The target was an SCO family protein from Terriglobia.

Target sequence: MACWSWTGSGSKLLLCAAAVALAACDSNSGLPVYNTVPQFTLTDQSGAAFDSSNLDKHIWVADFMFTSCPGPCPRMSSQMRQVQTALAYADVKILSFTIDPEHDTPQVLTDYAVRYAARPDIWHFLTGPVATLQHLDRDVFQLGDIDGTLQHSTRFILVDRKSRIRGFYQTSQPNEVPRLIADAKSLLRERS

Starting minibinder sequence: GHHPYDFRSDIQYAMKILEENGLEDNKEAQKALKKMAKAAEDDDEDAYWKALFEFYDVIDRNQ

Modelled complex:
């Protein structure tokens, strides 16, 4: 009796099945899981409705910006352009939410998108009701108020295929954008 | 609305980034900053953004 368990004919099948199940679980990236992003509808730079269901089963990267922001926003948008380039081989989306929807109309956002060589199939600039944008900024991404400080507005956010926030990246710090890119590649390998 | 872009604050921020990265003596970065300043003086928006990208490419290669 102990010999069959020791030789593992049945136990080897169970151990092989458990090992396969453990190996499938171990293909997890090990990244944290924070808030889940709820459904939202906003307006993209083309003026079309953008429904968050478009992000279903996509990994995506997000930031908050506004087009008249000098200094940090051009830096961050240049960094996001590099994220677009690094992840263009995969089906990864990029969402830039304005914190100034009154000024940042779809046309203003289109001009901004062209400036940074944003590919419309990858990188969406989103405007809409200030209440929706404030809810995303404050309650979902926990970055603070729309009129908040530059410190919390300089983060990139990584979201997985199940709309779960998996990382925050302080773009003012060295190696944070490379770390984001590496983590996004890890999520691409994750079975979610 | 007509909101002139604040090139001066943008260039000051770029200089801060240069200093924080210890690249004040980097010739490529300084050349890109000079192109940004020249483009801002000339009101040449396309040249400005091109130079800004050149500048941050240099910063990123040296991090």
């Amino acid at each position: 009796m102990a010999c069959w368990s020791w030789t593992g004919s049945g136990s080897k099948l169970l151990l092989c099945a458990a090992a396969v199940a453990l190996a499938a679980c171990d293909s997890n990236s090990g990244l944290p899981v924070y808030n889940t992003v709820p459904q939202f509808t906003l307006t993209d730079q083309s003026g079309a409705a953008f429904d968050s269901s478009n992000l279903d089963k996509h990994i995506w990267v997000a930031d908050f910006m506004f087009t008249s922001c000098p200094g940090p926003c051009p830096r961050m948008s240049s960094q996001m352009r590099q994220v677009q380039t690094a992840l263009a081989y995969a089906d990864v989306k990029i969402l830039s939410f304005t914190i100034d929807p009154e000024h940042d109309t779809p046309q203003v956002l289109t001009d901004y998108a062209v400036r940074y060589a944003a590919r419309p199939d990858i990188w969406h600039f989103l405007t809409g009701p200030v209440a929706t944008l404030q809810h995303l900024d404050r309650d979902v991404f926990q970055l603070g108020d729309i009129d908040g400080t530059l410190q919390h507005s300089t983060r990139f956010i990584l979201v997985d295929r199940k709309s779960r926030i998996r990382g925050f990246y302080q773009t003012s710090q060295p190696n944070e954008v490379p770390r984001l890119i590496a983590d996004a590649k890890s999520l691409l390998r994750e079975r979610s | 609305g007509h909101h002139p872009y604040d090139f001066r604050s943008d260039i000051q921020y770029a200089m801060k980034i240069l200093e924080e990265n210890g690249l004040e003596d980097n010739k490529e970065a300084q050349k890109a900053l000079k192109k940004m300043a020249k483009a801002a003086e000339d009101d040449d928006e396309d040249a400005y953004w091109k130079a800004l990208f050149e500048f941050y490419d240099v910063i990123d290669r040296n991090q």

Every structure and binding outcome described here was predicted, and none was measured.

## Variant 1

The binder swaps Y5F, F53I and D60N were made on the starting design, the first incumbent. Y5 had rested on target P70, F53 had lain against target R81, R115 and Y116, and D60 had formed a salt bridge with target R75 and a hydrogen bond with target Q82. The result was a large predicted loss. The variant could not be placed reliably, so no contacts explained why.

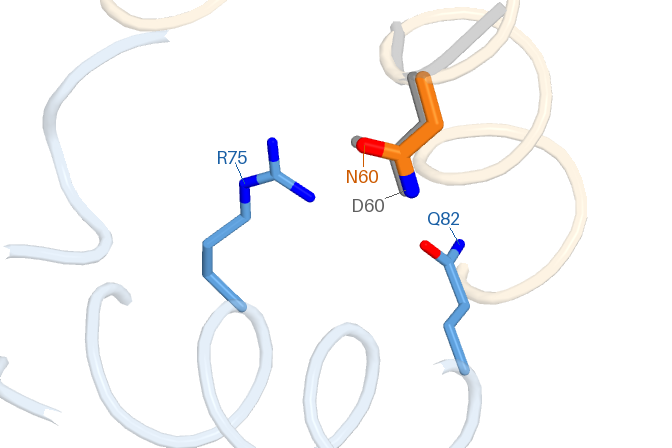
D60N overlaid on the earlier pose near target R75 and Q82, with the old side chain gray, the new one orange and target residues blue. In every panel, a dashed line is a polar contact in that particular model; the text counts only contacts that most of the models share.

## Variant 2

F53I returned alongside D10A and N21Y, both in helix 1. D10 had touched target P70 and hydrogen-bonded to the target's G71 backbone, while N21 had no stable partner. This variant outperformed the start in silico and became the incumbent.

A10 still met target P70, and I53 retained only target Y116. Y21 reached target R75 and the target's S172 backbone, and binder D57 gained a hydrogen bond to target S78. Removing a charge beside a nonpolar proline and extending the interface may both have helped.

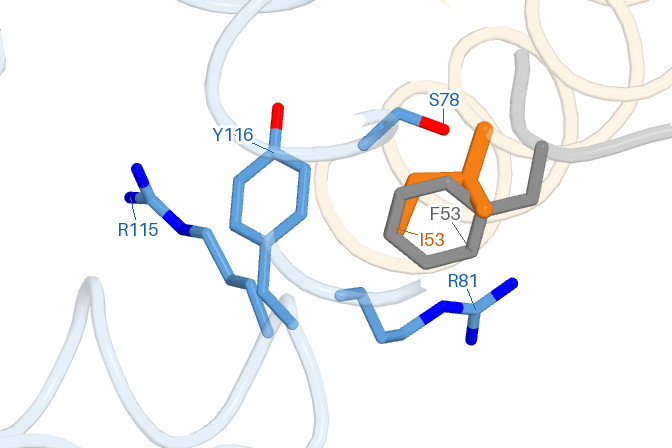
F53I beside target S78, R81, R115 and Y116.

## Variant 3

Y5F and D60N were now combined with A40L. Y5 had touched target S68 and P70, D60 had bonded to target R75 and Q82, and A40, in helix 2, had no steady contact. A predicted gain made this the new incumbent.

F5 added target C69, perhaps fitting more closely without the hydroxyl. N60 gave up the salt bridge and lay against target Q79, while L40 stayed off the interface. Binder I53 regained target R115, and Y21 left target R75. All the swaps of variant 1 were now present, so their effect evidently depended on the surrounding sequence.

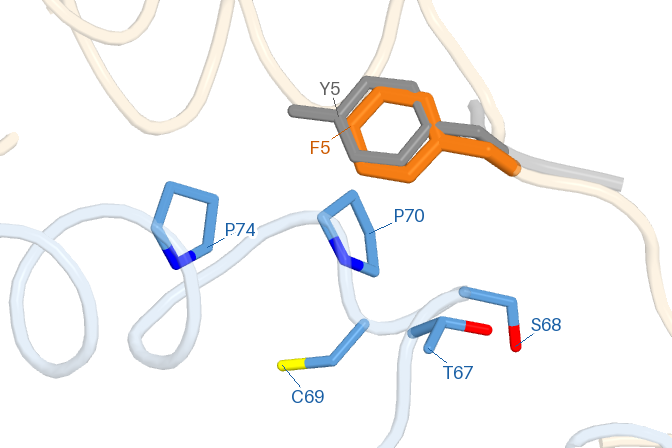
Y5F beside target T67, S68, C69, P70 and P74.

## Variant 4

The next swaps were G1S, F5Y and I53M. G1 had grazed target D100 and H103, F5 had covered target S68 to P70, and I53 had met target R115 and Y116. The variant underperformed the incumbent by a wide margin in silico. Y5 kept the same partners, S1 brushed only target H103, and M53 traded target R115 for R81. These modest changes did not explain so large a drop.

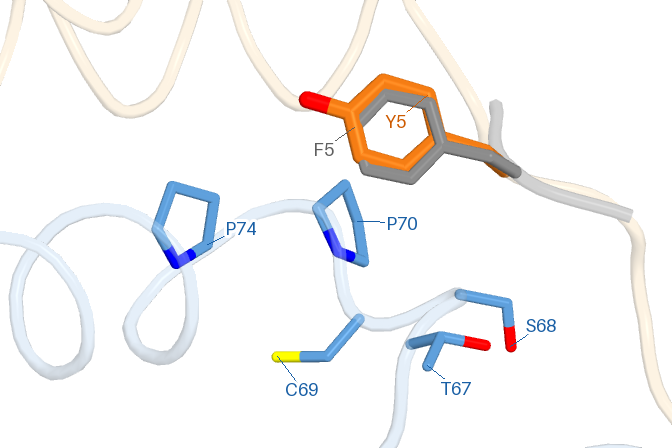
F5Y beside target T67, S68, C69, P70 and P74.

## Variant 5

S9N and A10V enlarged small residues facing target P70, and L52M replaced a leucine resting on target P74. A large predicted loss followed, with no dependable binding mode. Crowding at the target's P70 was a plausible cause.

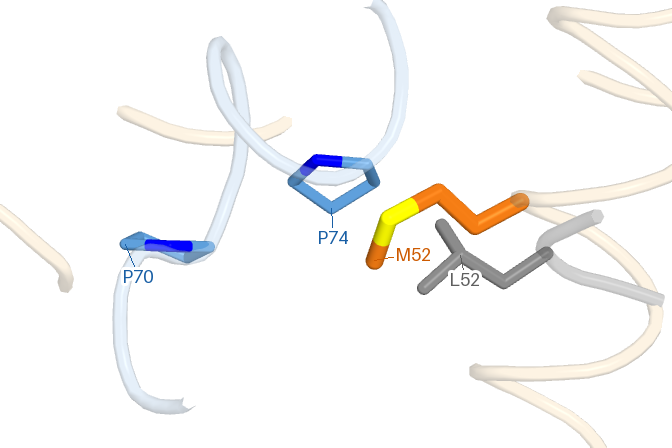
L52M near target P70 and P74.

## Variant 6

G1S and L52M were joined by N60P, in helix 3. G1 had been marginal, L52 had touched target P74, and N60 had touched target Q79. In silico, the variant fell far short. M52 kept its partner, but S1 and P60 had none. Proline lacks a backbone amide hydrogen and may have disturbed the end of the helix.

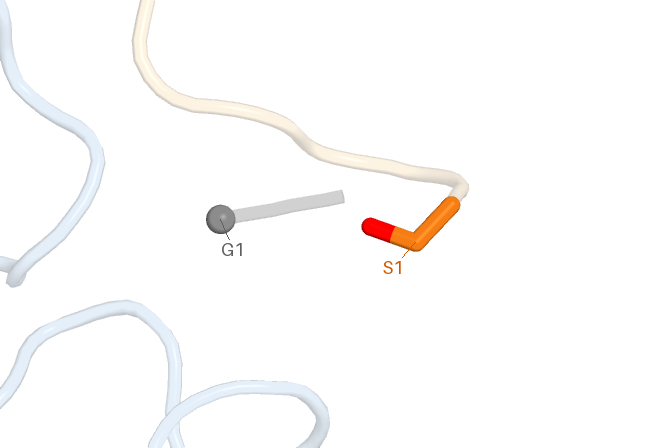
G1S, with the old binder overlaid on the new pose and no target residue close enough to draw.

## Variant 7

H2V, F5Y and S9R altered a histidine hydrogen-bonded to target E102, the ring on target S68 to P70, and a serine against target P70. The outcome was a predicted loss. V2 touched target E102 but could not hydrogen-bond through its side chain, Y5 lost target C69, and R9 stayed on target P70. Either missing interaction could have contributed.

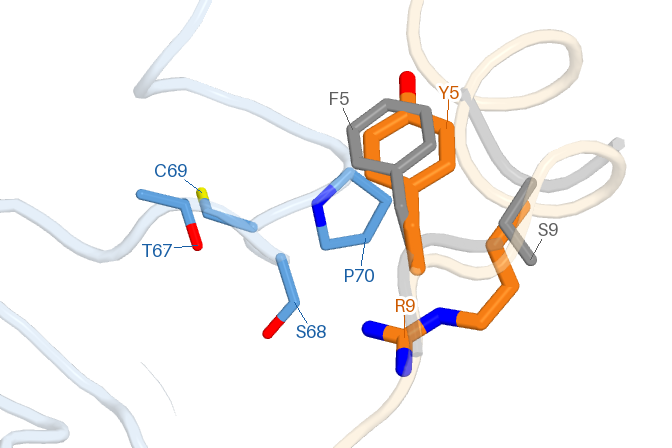
F5Y and S9R beside target T67, S68, C69 and P70.

## Variant 8

G1Q, P4G and L23F all fell in loops. G1 had skimmed target D100 and H103, P4 had skimmed target S68, and L23 had no lasting contact. The variant performed about level with the incumbent in silico and was not kept. Q1 and F23 had no steady partners and G4 remained peripheral, which probably explained the tolerance. Binder H3 gained target H103, and N60 hydrogen-bonded to target S78, without net benefit.

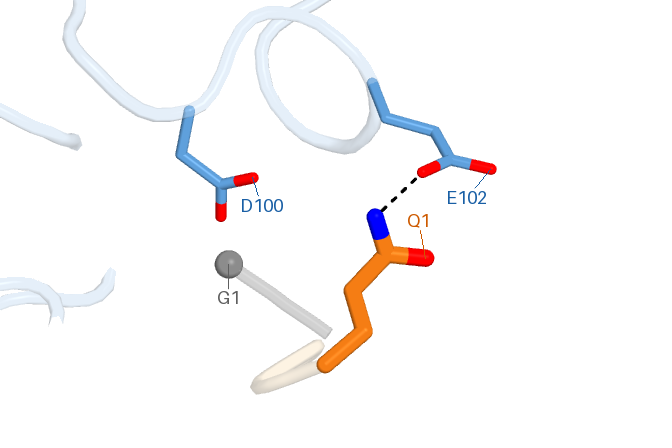
G1Q near target D100 and E102, with the old binder overlaid on the new pose.

## Variant 9

Y13Q, Y56M and D57S replaced a tyrosine on target G71 and P72, another on target P74 and R75, and an aspartate salt-bridged to target R81. The predicted loss was large, and the binder's position became uncertain. Aromatic rings stack well on prolines, and losing them together with a charge pair probably removed too much support.

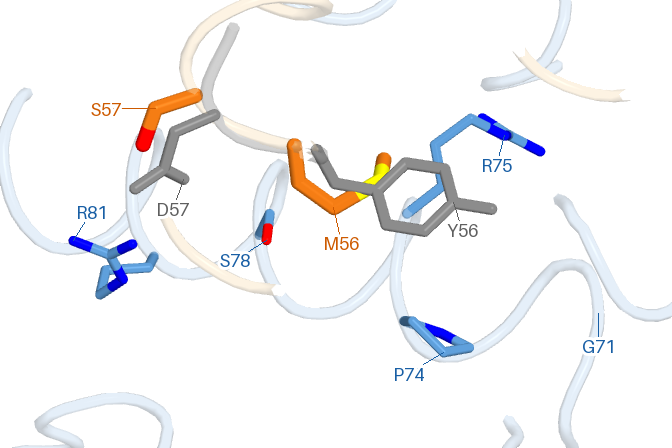
Y56M and D57S overlaid on the earlier pose near target G71, P74, R75, S78 and R81.

## Variant 10

In D6E, Y13L and N60T, the outgoing D6 had only brushed target P70, Y13 had covered target G71 and P72, and N60 had met target Q79. This combination heavily underperformed in silico and yielded no trustworthy pose. Leucine, though nonpolar, may have been a poor substitute for a flat ring.

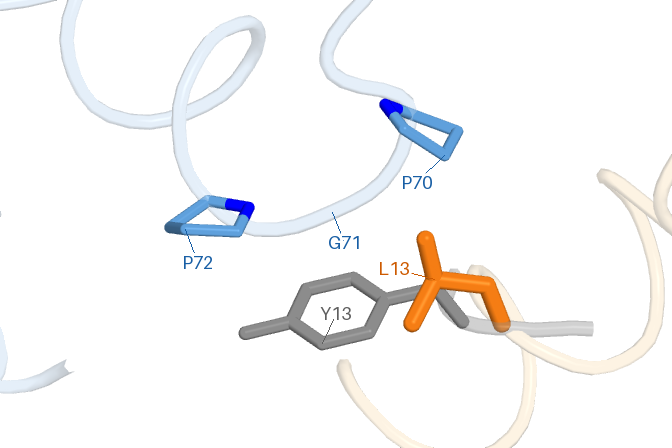
Y13L overlaid on the earlier pose near target P70, G71 and P72.

## Variant 11

D6Y and Y13I revisited the positions near target P70 to P72, while W49E replaced a tryptophan lying against target R115. A large predicted loss left the complex poorly defined. Glutamate could in principle pair with arginine, but the broad aromatic surfaces of W49 and Y13 may have mattered more.

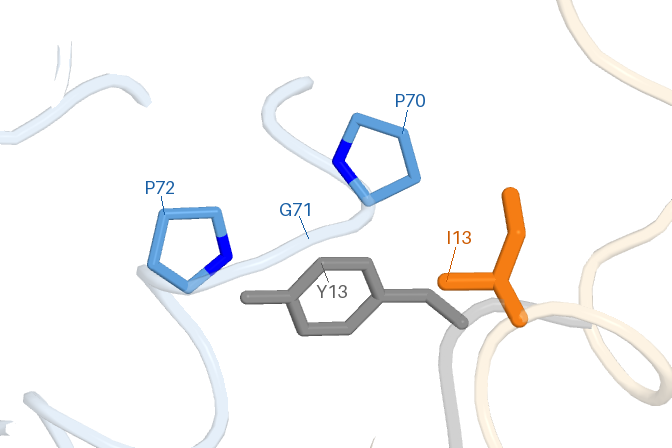
Y13I overlaid on the earlier pose near target P70, G71 and P72.

## Variant 12

H2Y, F5W and I53L changed the residues meeting, respectively, target E102, target S68 to P70, and target R115 and Y116. The variant underperformed badly in silico. Y2 moved to target H103, W5 made no stable contact, and L53 kept only target Y116. Binder H3 lost its backbone hydrogen bond to target S68 and N60 left target Q79, although Y13 and I17 reached target R75. Tryptophan may have been too bulky to seat the binder's N-terminal loop.

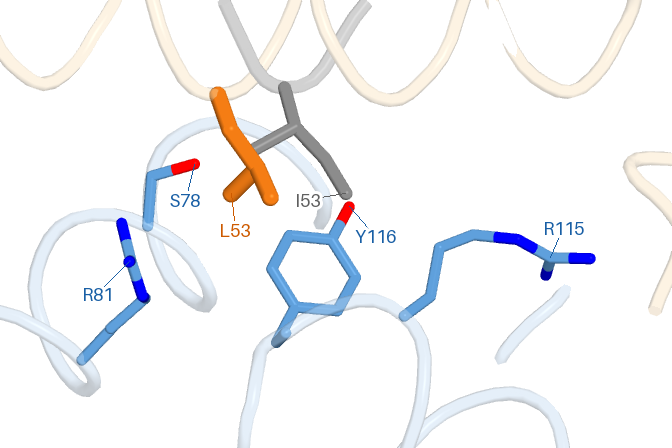
I53L beside target S78, R81, R115 and Y116.

## Variant 13

F5L and Y56D removed the rings on target S68 to P70 and on target P74 and R75, and R61Q altered a residue grazing target Q82. The prediction was a large loss. L5 held only target P70, D56 salt-bridged to target R75 but left P74, and Q61 had no partner. The binder shifted, gaining target S172 to P174 while losing target S68 and R115. The rings had probably helped fix its orientation.

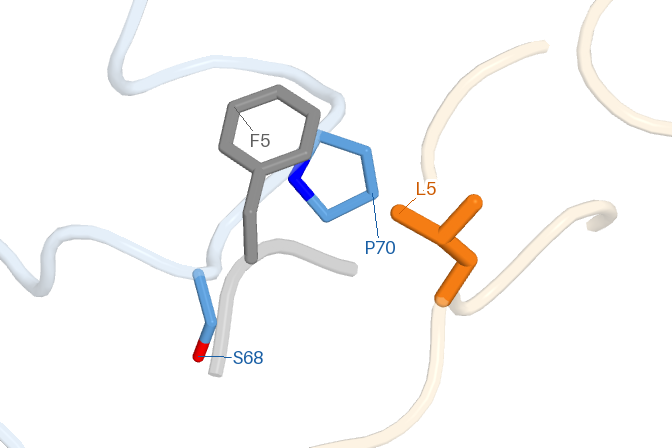
F5L near target S68 and P70, with the old binder overlaid on the new pose.

## Variant 14

L52V, D57S and R61H all lay in helix 3, where L52 had touched target P74, D57 had paired with target R81, and R61 had skimmed target Q82. The variant trailed far behind in silico, without a credible placement. Valine's shorter reach and the removal of the charge pair were both possible causes.

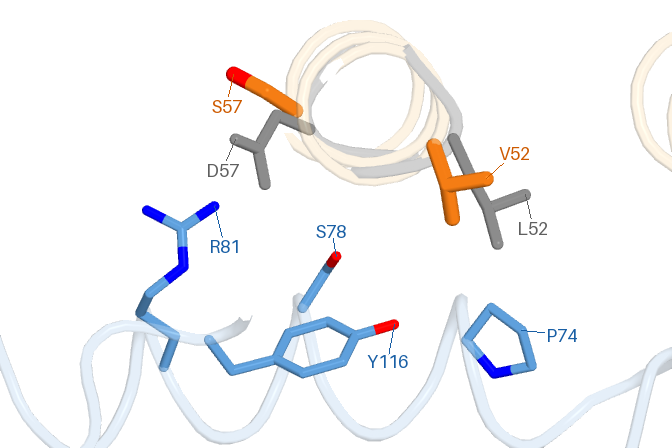
L52V and D57S overlaid on the earlier pose near target P74, S78, R81 and Y116.

## Variant 15

A10P, I53M and R61E replaced the alanine on target P70, the isoleucine on target R115 and Y116, and the arginine near target Q82. They brought a large predicted loss and no settled binding mode. Proline may have distorted helix 1, though I53M had also featured in the loss of variant 4.

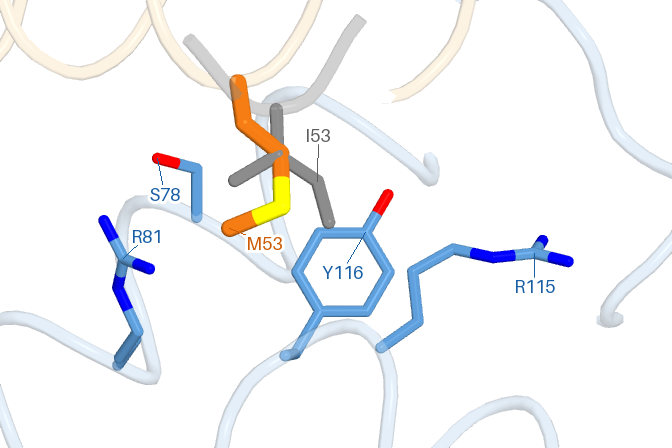
I53M near target S78, R81, R115 and Y116.

## Variant 16

F5Y, A10L and Y13E changed residues that together had covered target S68 to P72. The variant greatly underperformed in silico, and its pose was unreliable. Added bulk at binder position 10 and a charge replacing the ring at 13 probably suited this proline-rich loop poorly.

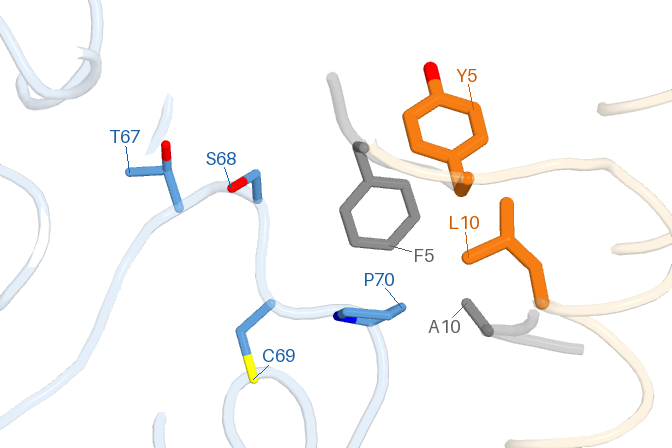
F5Y and A10L overlaid on the earlier pose near target T67, S68, C69 and P70.

## Variant 17

D6Q and Q63G altered faint contacts with target P70 and P174, while Y56W enlarged the ring on target P74 and R75. Another large predicted loss resulted, with the binder's placement unresolved. Since the other positions were peripheral, a poorly fitting tryptophan was the likeliest explanation.

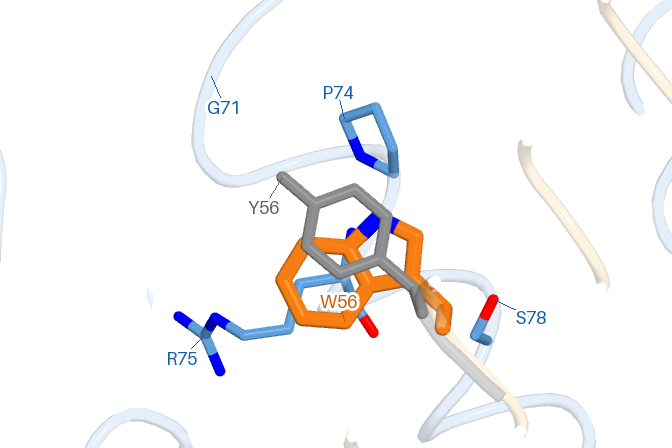
Y56W overlaid on the earlier pose near target G71, P74, R75 and S78.

## Variant 18

G1Q, H2F and L52M replaced the marginal glycine, the histidine bonded to target E102, and the leucine on target P74. The variant underperformed the incumbent in silico. Q1 had no steady partner and M52 retained target P74. F2 touched target E102 and H103 but lacked the hydrogen bond, a possible cost shared with variant 7.

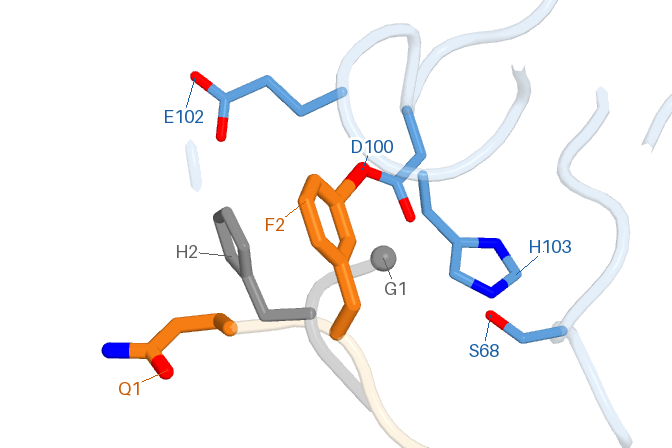
H2F and G1Q near target S68, D100, E102 and H103.

## What the predictions favored

Variant 3 was the best design, carrying Y5F, D10A, N21Y, A40L, F53I and D60N. It far outperformed the start in silico, and its interface was confidently predicted.

Final sequence: GHHPFDFRSAIQYAMKILEEYGLEDNKEAQKALKKMAKALEDDDEDAYWKALIEFYDVINRNQ

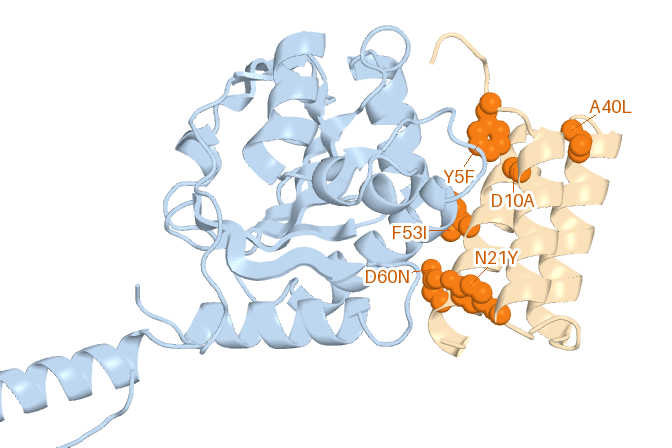
The final complex, with the target pale blue, the binder pale orange and side chains differing from the start as orange spheres.

Because swaps always came in groups, preferences at single positions remained inferences. Over the target's S68 to P72, the predictions favored phenylalanine at binder position 5, small residues at 9 and 10, and tyrosine at 13. Binder H2 supplied a hydrogen bond to target E102, and the H3 backbone another to target S68.

In helix 3, they favored L52 and Y56 on target P74, with Y56 also meeting target R75, and the nonpolar W49 and I53 against target R115, with I53 reaching target Y116. Binder D57 supplied a negative charge for target R81, while a neutral N60 sufficed beside target Q79.

The predictions disfavored combinations that enlarged binder positions 9 or 10, removed the rings at 5, 13, 49 or 56, placed tryptophan at 5 or 56, gave up the bonds of H2 or D57, or put proline into a helix. Overall, they favored closely fitted rings and small side chains around the target's prolines, with polar partners at the edges.